Biochemist: We have a nanobody and its target, a bacterial cupin.

The target sequence is: MENFCKLADAMQFGAEKMKKTGLFETERLFCDVYCFEPGQSQSPHTHEGSDKIYFVVQGKGRFQIGDEGRELGEQEIAIAPSGQRHGVTNPGPERLVLLVFMAPKPSH

The starting nanobody is: QVQLQESGGGLVQAGGSLRLSCAASGSNIRIDHATWYRQAPGKQREWVATMFSDDPKYYASSVEGRFTLSRDNAKNTVYLQMNSLKPEDTAVYYCNLHINGVEYWGQGTQVTVSS

Modelled complex:
Amino acid sequence: MENFCKLADAMQFGAEKMKKTGLFETERLFCDVYCFEPGQSQSPHTHEGSDKIYFVVQGKGRFQIGDEGRELGEQEIAIAPSGQRHGVTNPGPERLVLLVFMAPKPSH
Amino acid sequence: QVQLQESGGGLVQAGGSLRLSCAASGSNIRIDHATWYRQAPGKQREWVATMFSDDPKYYASSVEGRFTLSRDNAKNTVYLQMNSLKPEDTAVYYCNLHINGVEYWGQGTQVTVSS
Repeated sequence: MENFCKLADAMQFGAEKMKKTGLFETERLFCDVYCFEPGQSQSPHTHEGSDKIYFVVQGKGRFQIGDEGRELGEQEIAIAPSGQRHGVTNPGPERLVLLVFMAPKPSH
Repeated sequence: QVQLQESGGGLVQAGGSLRLSCAASGSNIRIDHATWYRQAPGKQREWVATMFSDDPKYYASSVEGRFTLSRDNAKNTVYLQMNSLKPEDTAVYYCNLHINGVEYWGQGTQVTVSS
């Protein structure tokens, strides 16, 4: 595993669906970059026993965490704790890039 | 089983208006958010507008001020009101709904704006 990377080198966008690209992964966590064209989303879901952190690198994202929806822009952070339903959509008009951490790694 | 039905397209003169509808049918329908895309011949599909269940709405700069999203929750329907139409708005319009965490696409409806 490389110990250093540039996030920009890992950014990939899909025409049909958002893209996740792995930056780092250990026994205890993973760290990804998520890239969304306008209107693309990661549908709401839950992870029992794992916390997920989102950091907005570029653009604006609409986050649903538990029963709360909120728009976050560059340098803003959200956490989805264990068991909380969460999802994110790029509401547009620009591309959205997120740095994403999850620990511990979810089982399945 | 969820099914989408798009309607409201057609031929209209520049400056005119159309209202597109995207209706979901099936059991236990909860629309999480809705997106409209459009695709003109020979061009890439273009994002037009997005609406969330708690009512935030977002528009592409090319349509802002002219197009308006709305919804009727009782009918599980999302609408795109298109005013002040221009020939550049000519495209097939696609509805994309996320319903109970699952993505669905409409078949597309043609909008043609004549000068």

How does it sit on the target?

Structural biologist: It has no reliable predicted placement, so I cannot yet assign contacts. All structures and binding effects here come from a model, with nothing measured. Residues are numbered sequentially along each chain, without an antibody numbering scheme.

Biochemist: The first round makes H33F in the nanobody's CDR1 loop and H98E in CDR3. What happens?

Structural biologist: The pair ranks worse than the start, which remains the current lead. One histidine becomes a nonpolar ring and the other an acid, but neither design docks clearly enough to explain the loss.

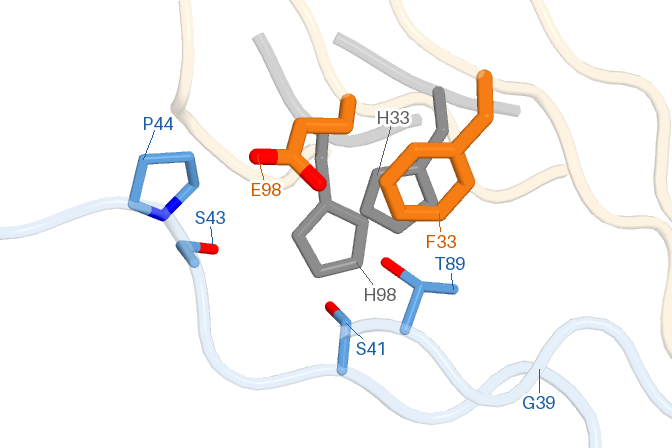
H98E and H33F are shown with old side chains in gray, new ones in orange, and target residues, including Gly39, Ser41 and Thr89, in blue. Throughout, dashed lines are the polar contacts of just the one model drawn; only those that persist from model to model count as bonds in the text.

Biochemist: What about F52R and Y58W, both in CDR2?

Structural biologist: They are expected to reduce affinity. They add a positive charge and a larger ring to the loop, and its position on the target stays uncertain.

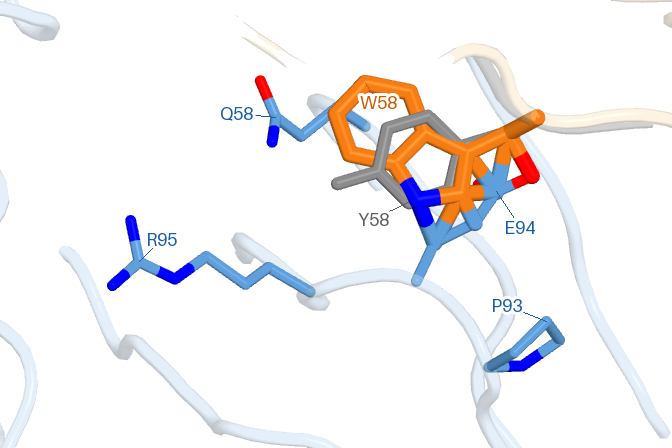
Y58W is shown near target Pro93, Glu94 and Arg95, with the old binder laid onto the new pose.

Biochemist: Suppose H33F comes with N100R in CDR3?

Structural biologist: That ranks worse, again without a settled placement. Both variants carrying Phe33 lose ground, but each has another mutation, so I cannot blame the phenylalanine alone.

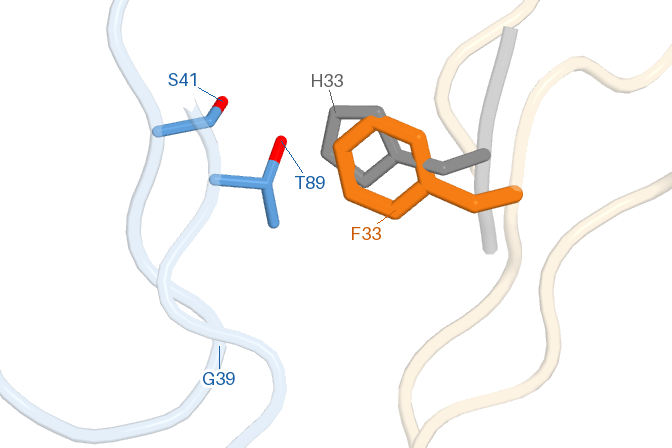
H33F is shown with target Gly39, Ser41 and Thr89.

Biochemist: How do F52E and the CDR3 mutation G101S fare?

Structural biologist: This combination is expected to reduce affinity. Glutamate is costlier to bury than phenylalanine, and serine allows fewer backbone shapes than glycine, but no dependable contacts tell us whether either matters.

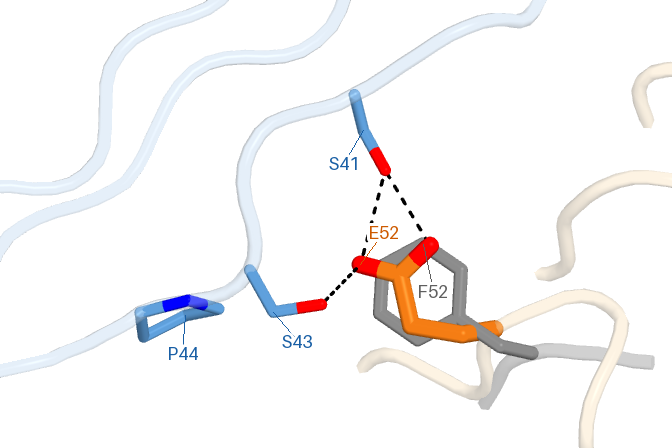
F52E appears beside target Ser41, Ser43 and Pro44, with the old binder laid onto the new pose.

Biochemist: And F52S with E103Q, removing a ring from CDR2 and a charge from CDR3?

Structural biologist: The variant ranks worse. Its orientation on the target is unresolved, and so is the cause.

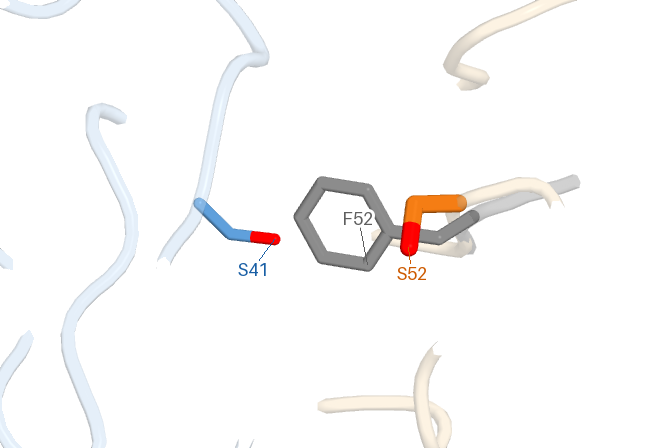
F52S appears beside target Ser41, with the old binder laid onto the new pose.

Biochemist: The next round pairs P56G in CDR2 with H98N. Does anything shift?

Structural biologist: The ranking is essentially unchanged, and the starting design stays. Glycine may loosen the loop, while asparagine keeps position 98 polar, but no clear binding mode emerges.

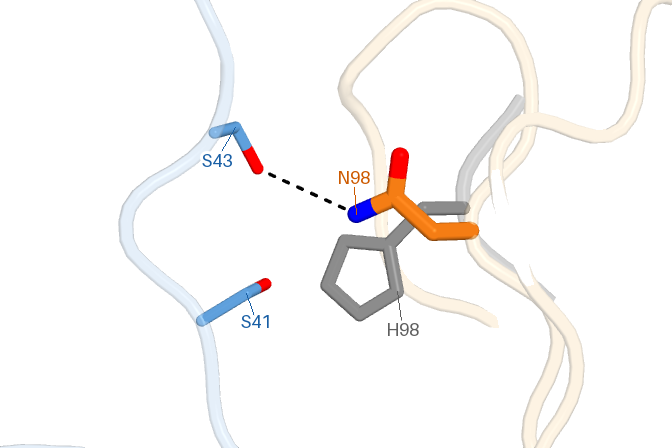
H98N is shown with target Ser41 and Ser43.

Biochemist: What if two threonines change, T35A in CDR1 and T50P in CDR2?

Structural biologist: That ranks worse. Proline removes a backbone hydrogen-bond donor and could disturb the local fold, though with no trustworthy complex this is conjecture.

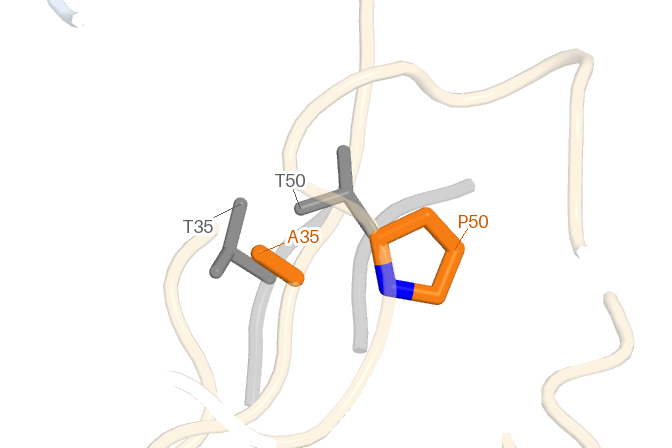
T50P and T35A are shown with the old binder laid onto the new pose and no target residue close enough to draw.

Biochemist: Y59W in CDR2 and G101L both add hydrophobic bulk. What follows?

Structural biologist: They are expected to reduce affinity, so the start is still the current lead. The added surface finds no definite place on the target, leaving the loss unexplained.

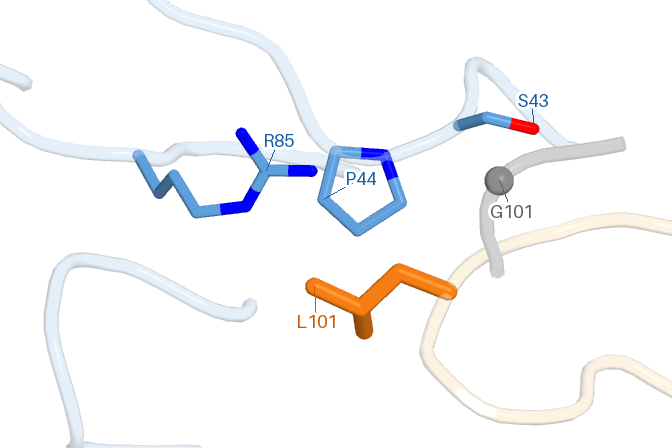
G101L is shown with target Ser43, Pro44 and Arg85.

Biochemist: What about T50I and Y58H, together in CDR2?

Structural biologist: Neither old residue has a contact I can assign. The pair ranks better and becomes the current lead. The nanobody now has a credible placement, with its Ile50 and His58 both resting against Pro91 in a target loop. Proline's ring offers a nonpolar surface that plausibly suits isoleucine, though the two mutations share the credit.

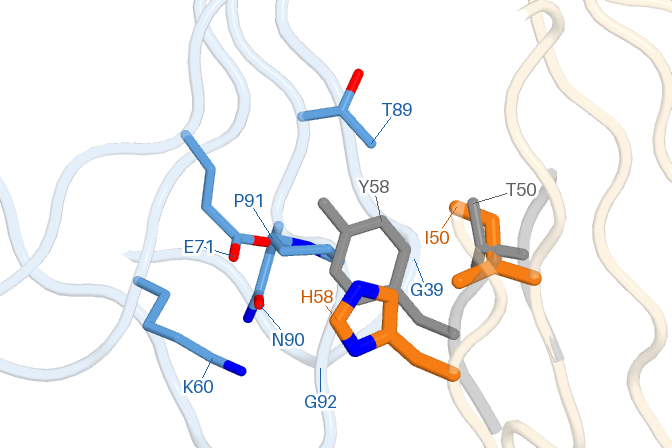
Y58H and T50I are shown with target residues including Thr89, Asn90, Pro91 and Gly92.

Biochemist: Building on that design, what do F52Q and Y59H do?

Structural biologist: The binder's Phe52 lies against target Arg62, Thr89 and Pro91, while its Tyr59 only grazes target Pro93. The variant ranks far worse and loses its defined placement. Putting a polar amide where the ring covers that patch is a plausible cause, although His59 may contribute.

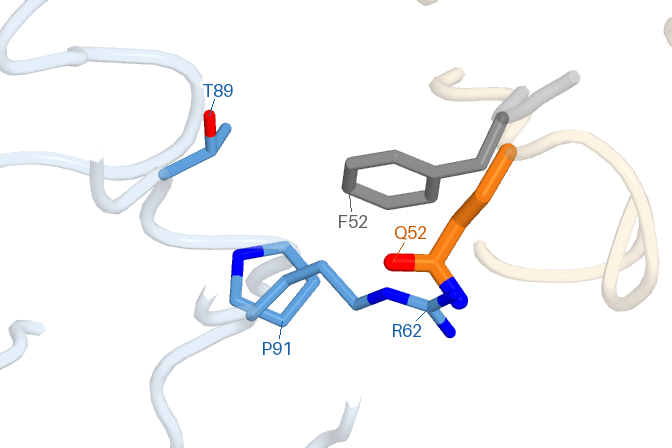
F52Q is shown with target Arg62, Thr89 and Pro91, the variant laid onto the earlier design's pose.

Biochemist: And I50F with Y59V?

Structural biologist: Ile50 leans on target Pro91, and Tyr59 has just its light touch on target Pro93. These mutations are expected to reduce affinity sharply. No reliable new contacts appear. A rigid phenyl ring may fit poorly in isoleucine's space, but the valine's effect cannot be separated out.

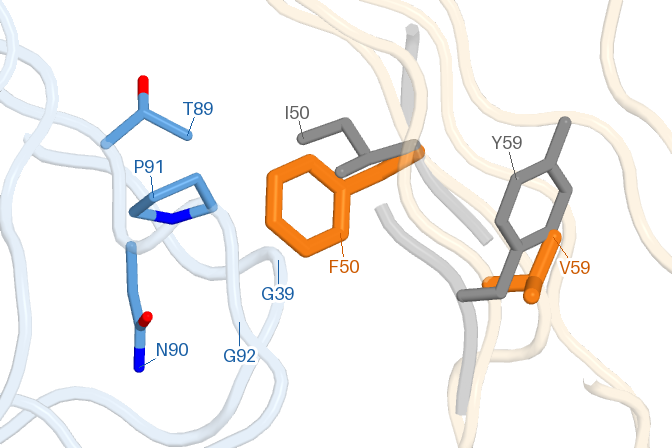
I50F and Y59V appear near target Thr89, Pro91 and Gly92, the variant laid onto the earlier design's pose.

Biochemist: How about F52L and D54F, also in CDR2?

Structural biologist: Asp54 forms a salt bridge with target Arg62, a strand residue that the binder's Phe52 also contacts. The result ranks far worse, and the docking becomes uncertain. Leucine keeps position 52 hydrophobic, but phenylalanine cannot replace the charge at 54, which may account for much of the loss.

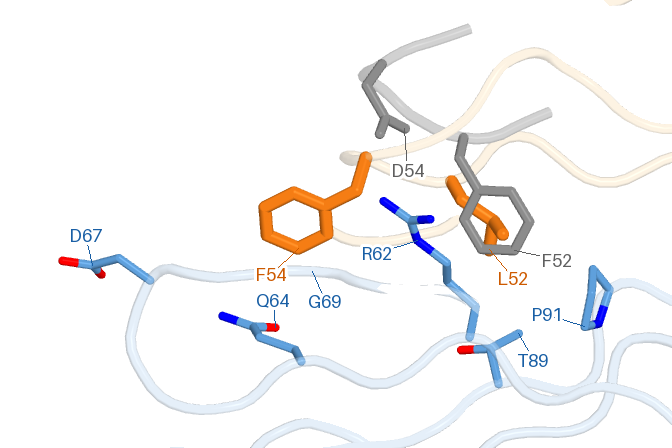
F52L and D54F are shown with target residues including Arg62, Gln64, Thr89 and Pro91.

Biochemist: What happens with H33N and D54W?

Structural biologist: His33 sits against Thr89 on a target strand, and Asp54 pairs with target Arg62. Replacing both is expected to reduce affinity greatly. The variant has no settled position, perhaps because it gives up a ring contact and a charge pair at once.

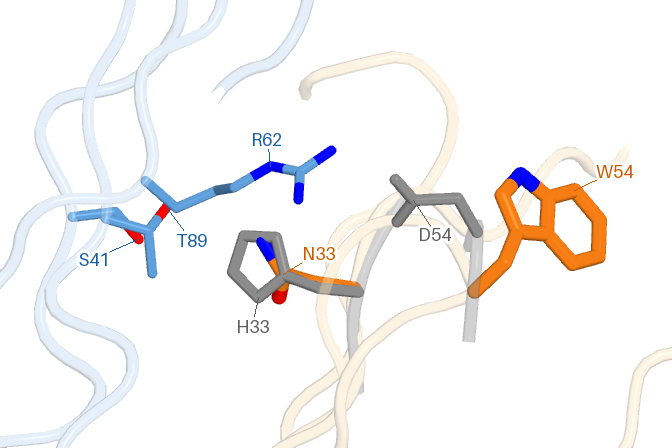
D54W and H33N appear with target Ser41, Arg62 and Thr89, the variant laid onto the earlier design's pose.

Biochemist: I50T restores the original threonine, and F52Y adds a hydroxyl. What is the prediction?

Structural biologist: Ile50 and Phe52 both meet target Pro91. This version ranks far worse, with no dependable interface. Each mutation brings a hydroxyl to what appears to be a nonpolar contact, and burying one without a hydrogen-bond partner could be costly.

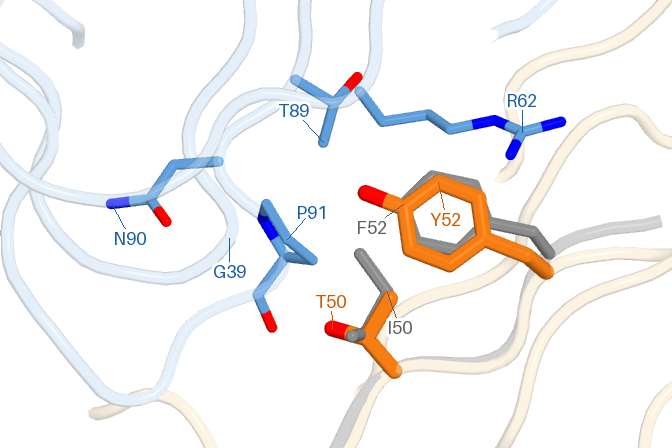
F52Y and I50T are shown with target residues including Arg62, Thr89 and Pro91.

Biochemist: And I50L with F52T at those same positions?

Structural biologist: The contacts at stake are again with target Arg62, Thr89 and Pro91. The pair is expected to reduce affinity substantially, and its placement is unclear. Threonine is probably too short to span that patch, while leucine branches differently from isoleucine.

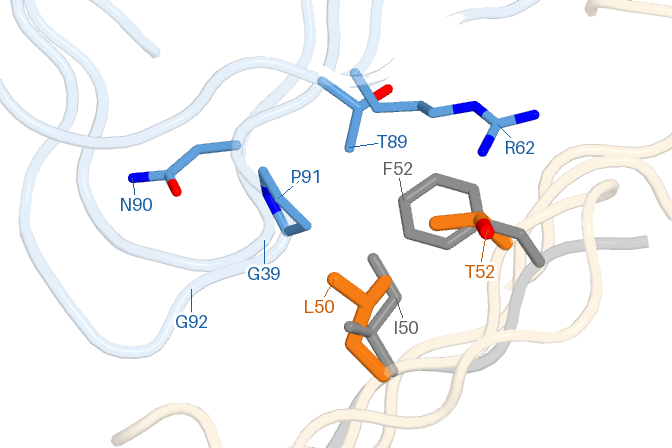
I50L and F52T appear near target Arg62, Thr89 and Pro91, the variant laid onto the earlier design's pose.

Biochemist: Outside CDR2, what do H33K and G101Y give?

Structural biologist: His33 contacts target Thr89, and Gly101 just brushes target Ser43. The variant ranks far worse and cannot be placed with confidence. Lysine may substitute poorly for the flat ring, or tyrosine may crowd CDR3, but the contacts do not decide between them.

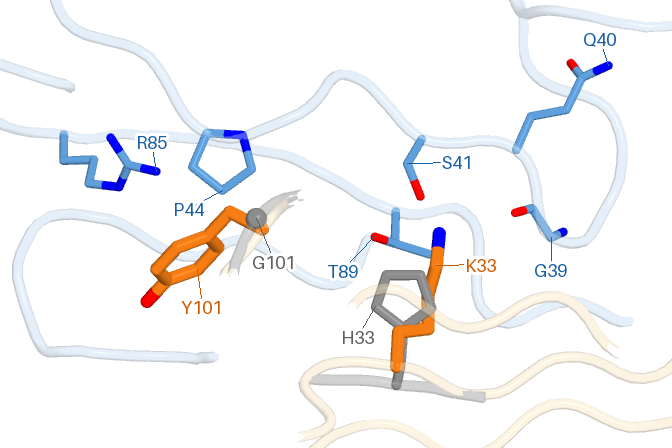
H33K and G101Y appear near target Ser41, Pro44 and Thr89, the variant laid onto the earlier design's pose.

Biochemist: I50L and D54E each keep the side chain's chemical class. How do they compare?

Structural biologist: Ile50 meets target Pro91, and Asp54 bridges to target Arg62. The mutations are expected to reduce affinity steeply, so the T50I and Y58H design remains the current lead. The defined pose disappears although hydrophobicity and charge are preserved, suggesting that shape or reach matters at one or both positions.

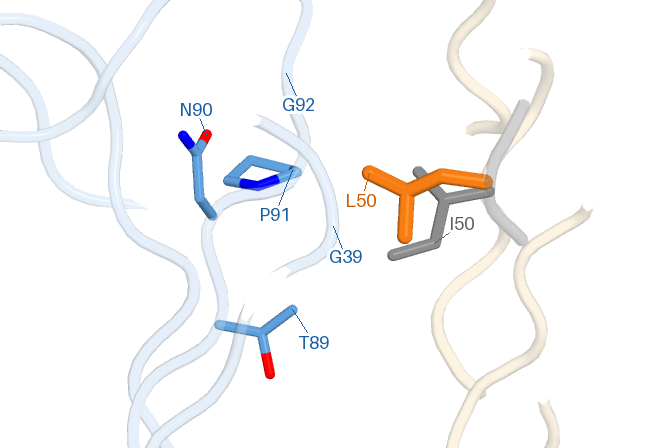
I50L appears near target Thr89, Asn90 and Pro91, the variant laid onto the earlier design's pose.

Biochemist: What about T35Q with H58S?

Structural biologist: Thr35 makes no consistent target contact, while His58 rests on target Pro91. This pair ranks far better and becomes the current lead. Gln35 now lies against Gly39 on a target strand and hydrogen-bonds to its backbone. Ser58 hydrogen-bonds to the backbone of target Pro91 and Gly92.

Glutamine probably crosses a gap that threonine cannot, and glycine, having no side chain, leaves its backbone easy to approach. Serine's small size may let its hydroxyl come close to the target loop. Either mutation, or both, could drive the gain.

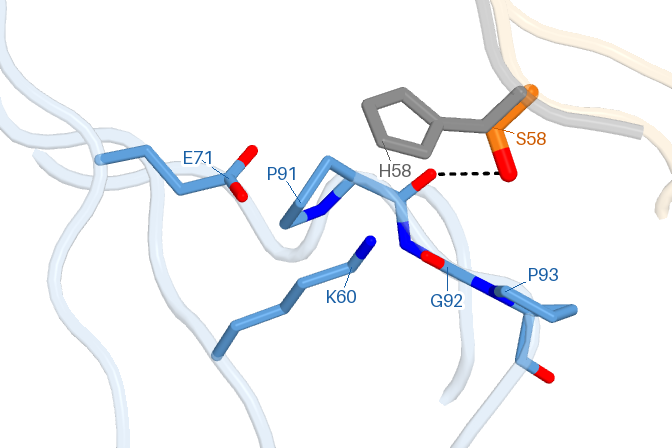
H58S is shown with target residues including Pro91, Gly92 and Pro93.

Biochemist: With those carried forward, what do F52M and P56A do?

Structural biologist: Phe52 covers target Arg62, Thr89 and Pro91, and Pro56 only skims that arginine. The pair is expected to enhance affinity and gives the new current lead. Met52 keeps the same partners and Ala56 the same glancing contact, while the binder's framework Trp47 loses its contact with target Gly92.

Those contacts do not explain the gain. Flexible, nonpolar methionine may mould to the patch more closely, or alanine may relax the loop.

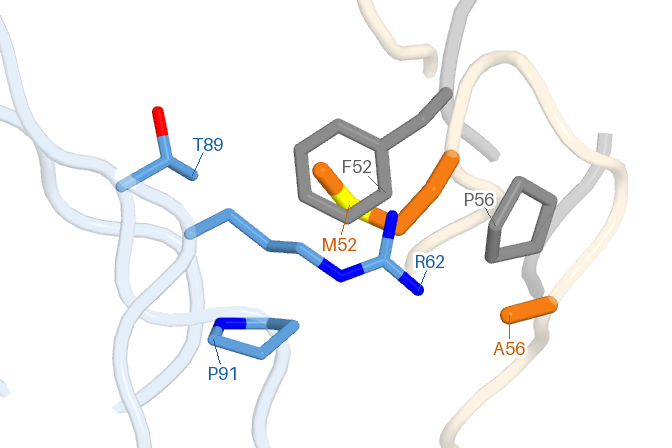
F52M and P56A are shown with target Arg62, Thr89 and Pro91.

Biochemist: Which design is best overall?

Structural biologist: That one, which carries T35Q, T50I, F52M, P56A and Y58S relative to the start. It ranks far better than the starting nanobody, and its interface is predicted with confidence.

Its sequence is: QVQLQESGGGLVQAGGSLRLSCAASGSNIRIDHAQWYRQAPGKQREWVAIMMSDDAKSYASSVEGRFTLSRDNAKNTVYLQMNSLKPEDTAVYYCNLHINGVEYWGQGTQVTVSS

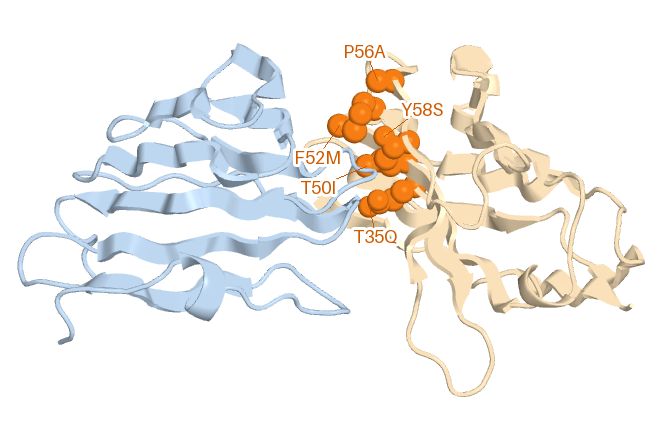
The whole final complex is shown with the target in pale blue, the binder in pale orange, and side chains that differ from the start as orange spheres.

Biochemist: So what does this target want from a binder?

Structural biologist: The predictions favor a closely fitted nonpolar contact around target Pro91. The binder supplies Ile50 against that proline and Met52 across it, Thr89 and Arg62, with phenylalanine also accommodated at 52. The binder's His33 adds a ring against target Thr89.

Around that patch, they favor polar side chains of suitable reach. The binder's long Gln35 bonds to the backbone of target Gly39, its short Ser58 to the backbone of target Pro91, and its Asp54 pairs with target Arg62. The framework contributes too, though no round varies it: Arg45 forms a salt bridge with target Glu16, and Trp47 lies against target Pro38 and Pro93.

Biochemist: And what should a designer avoid?

Structural biologist: The predictions disfavor the variants that replace His33 or Asp54, put bulk at 101, or bring polar or charged groups to 52. Staying within a chemical class is no guarantee, since variants with leucine at 50 or 52, or glutamate at 54, rank far worse. Every mutation comes with a partner, so these warnings apply most firmly to the combinations. Overall, the predictions favor preserving the fit around target Pro91 and the salt bridge to target Arg62 while adding hydrogen bonds to nearby exposed backbone.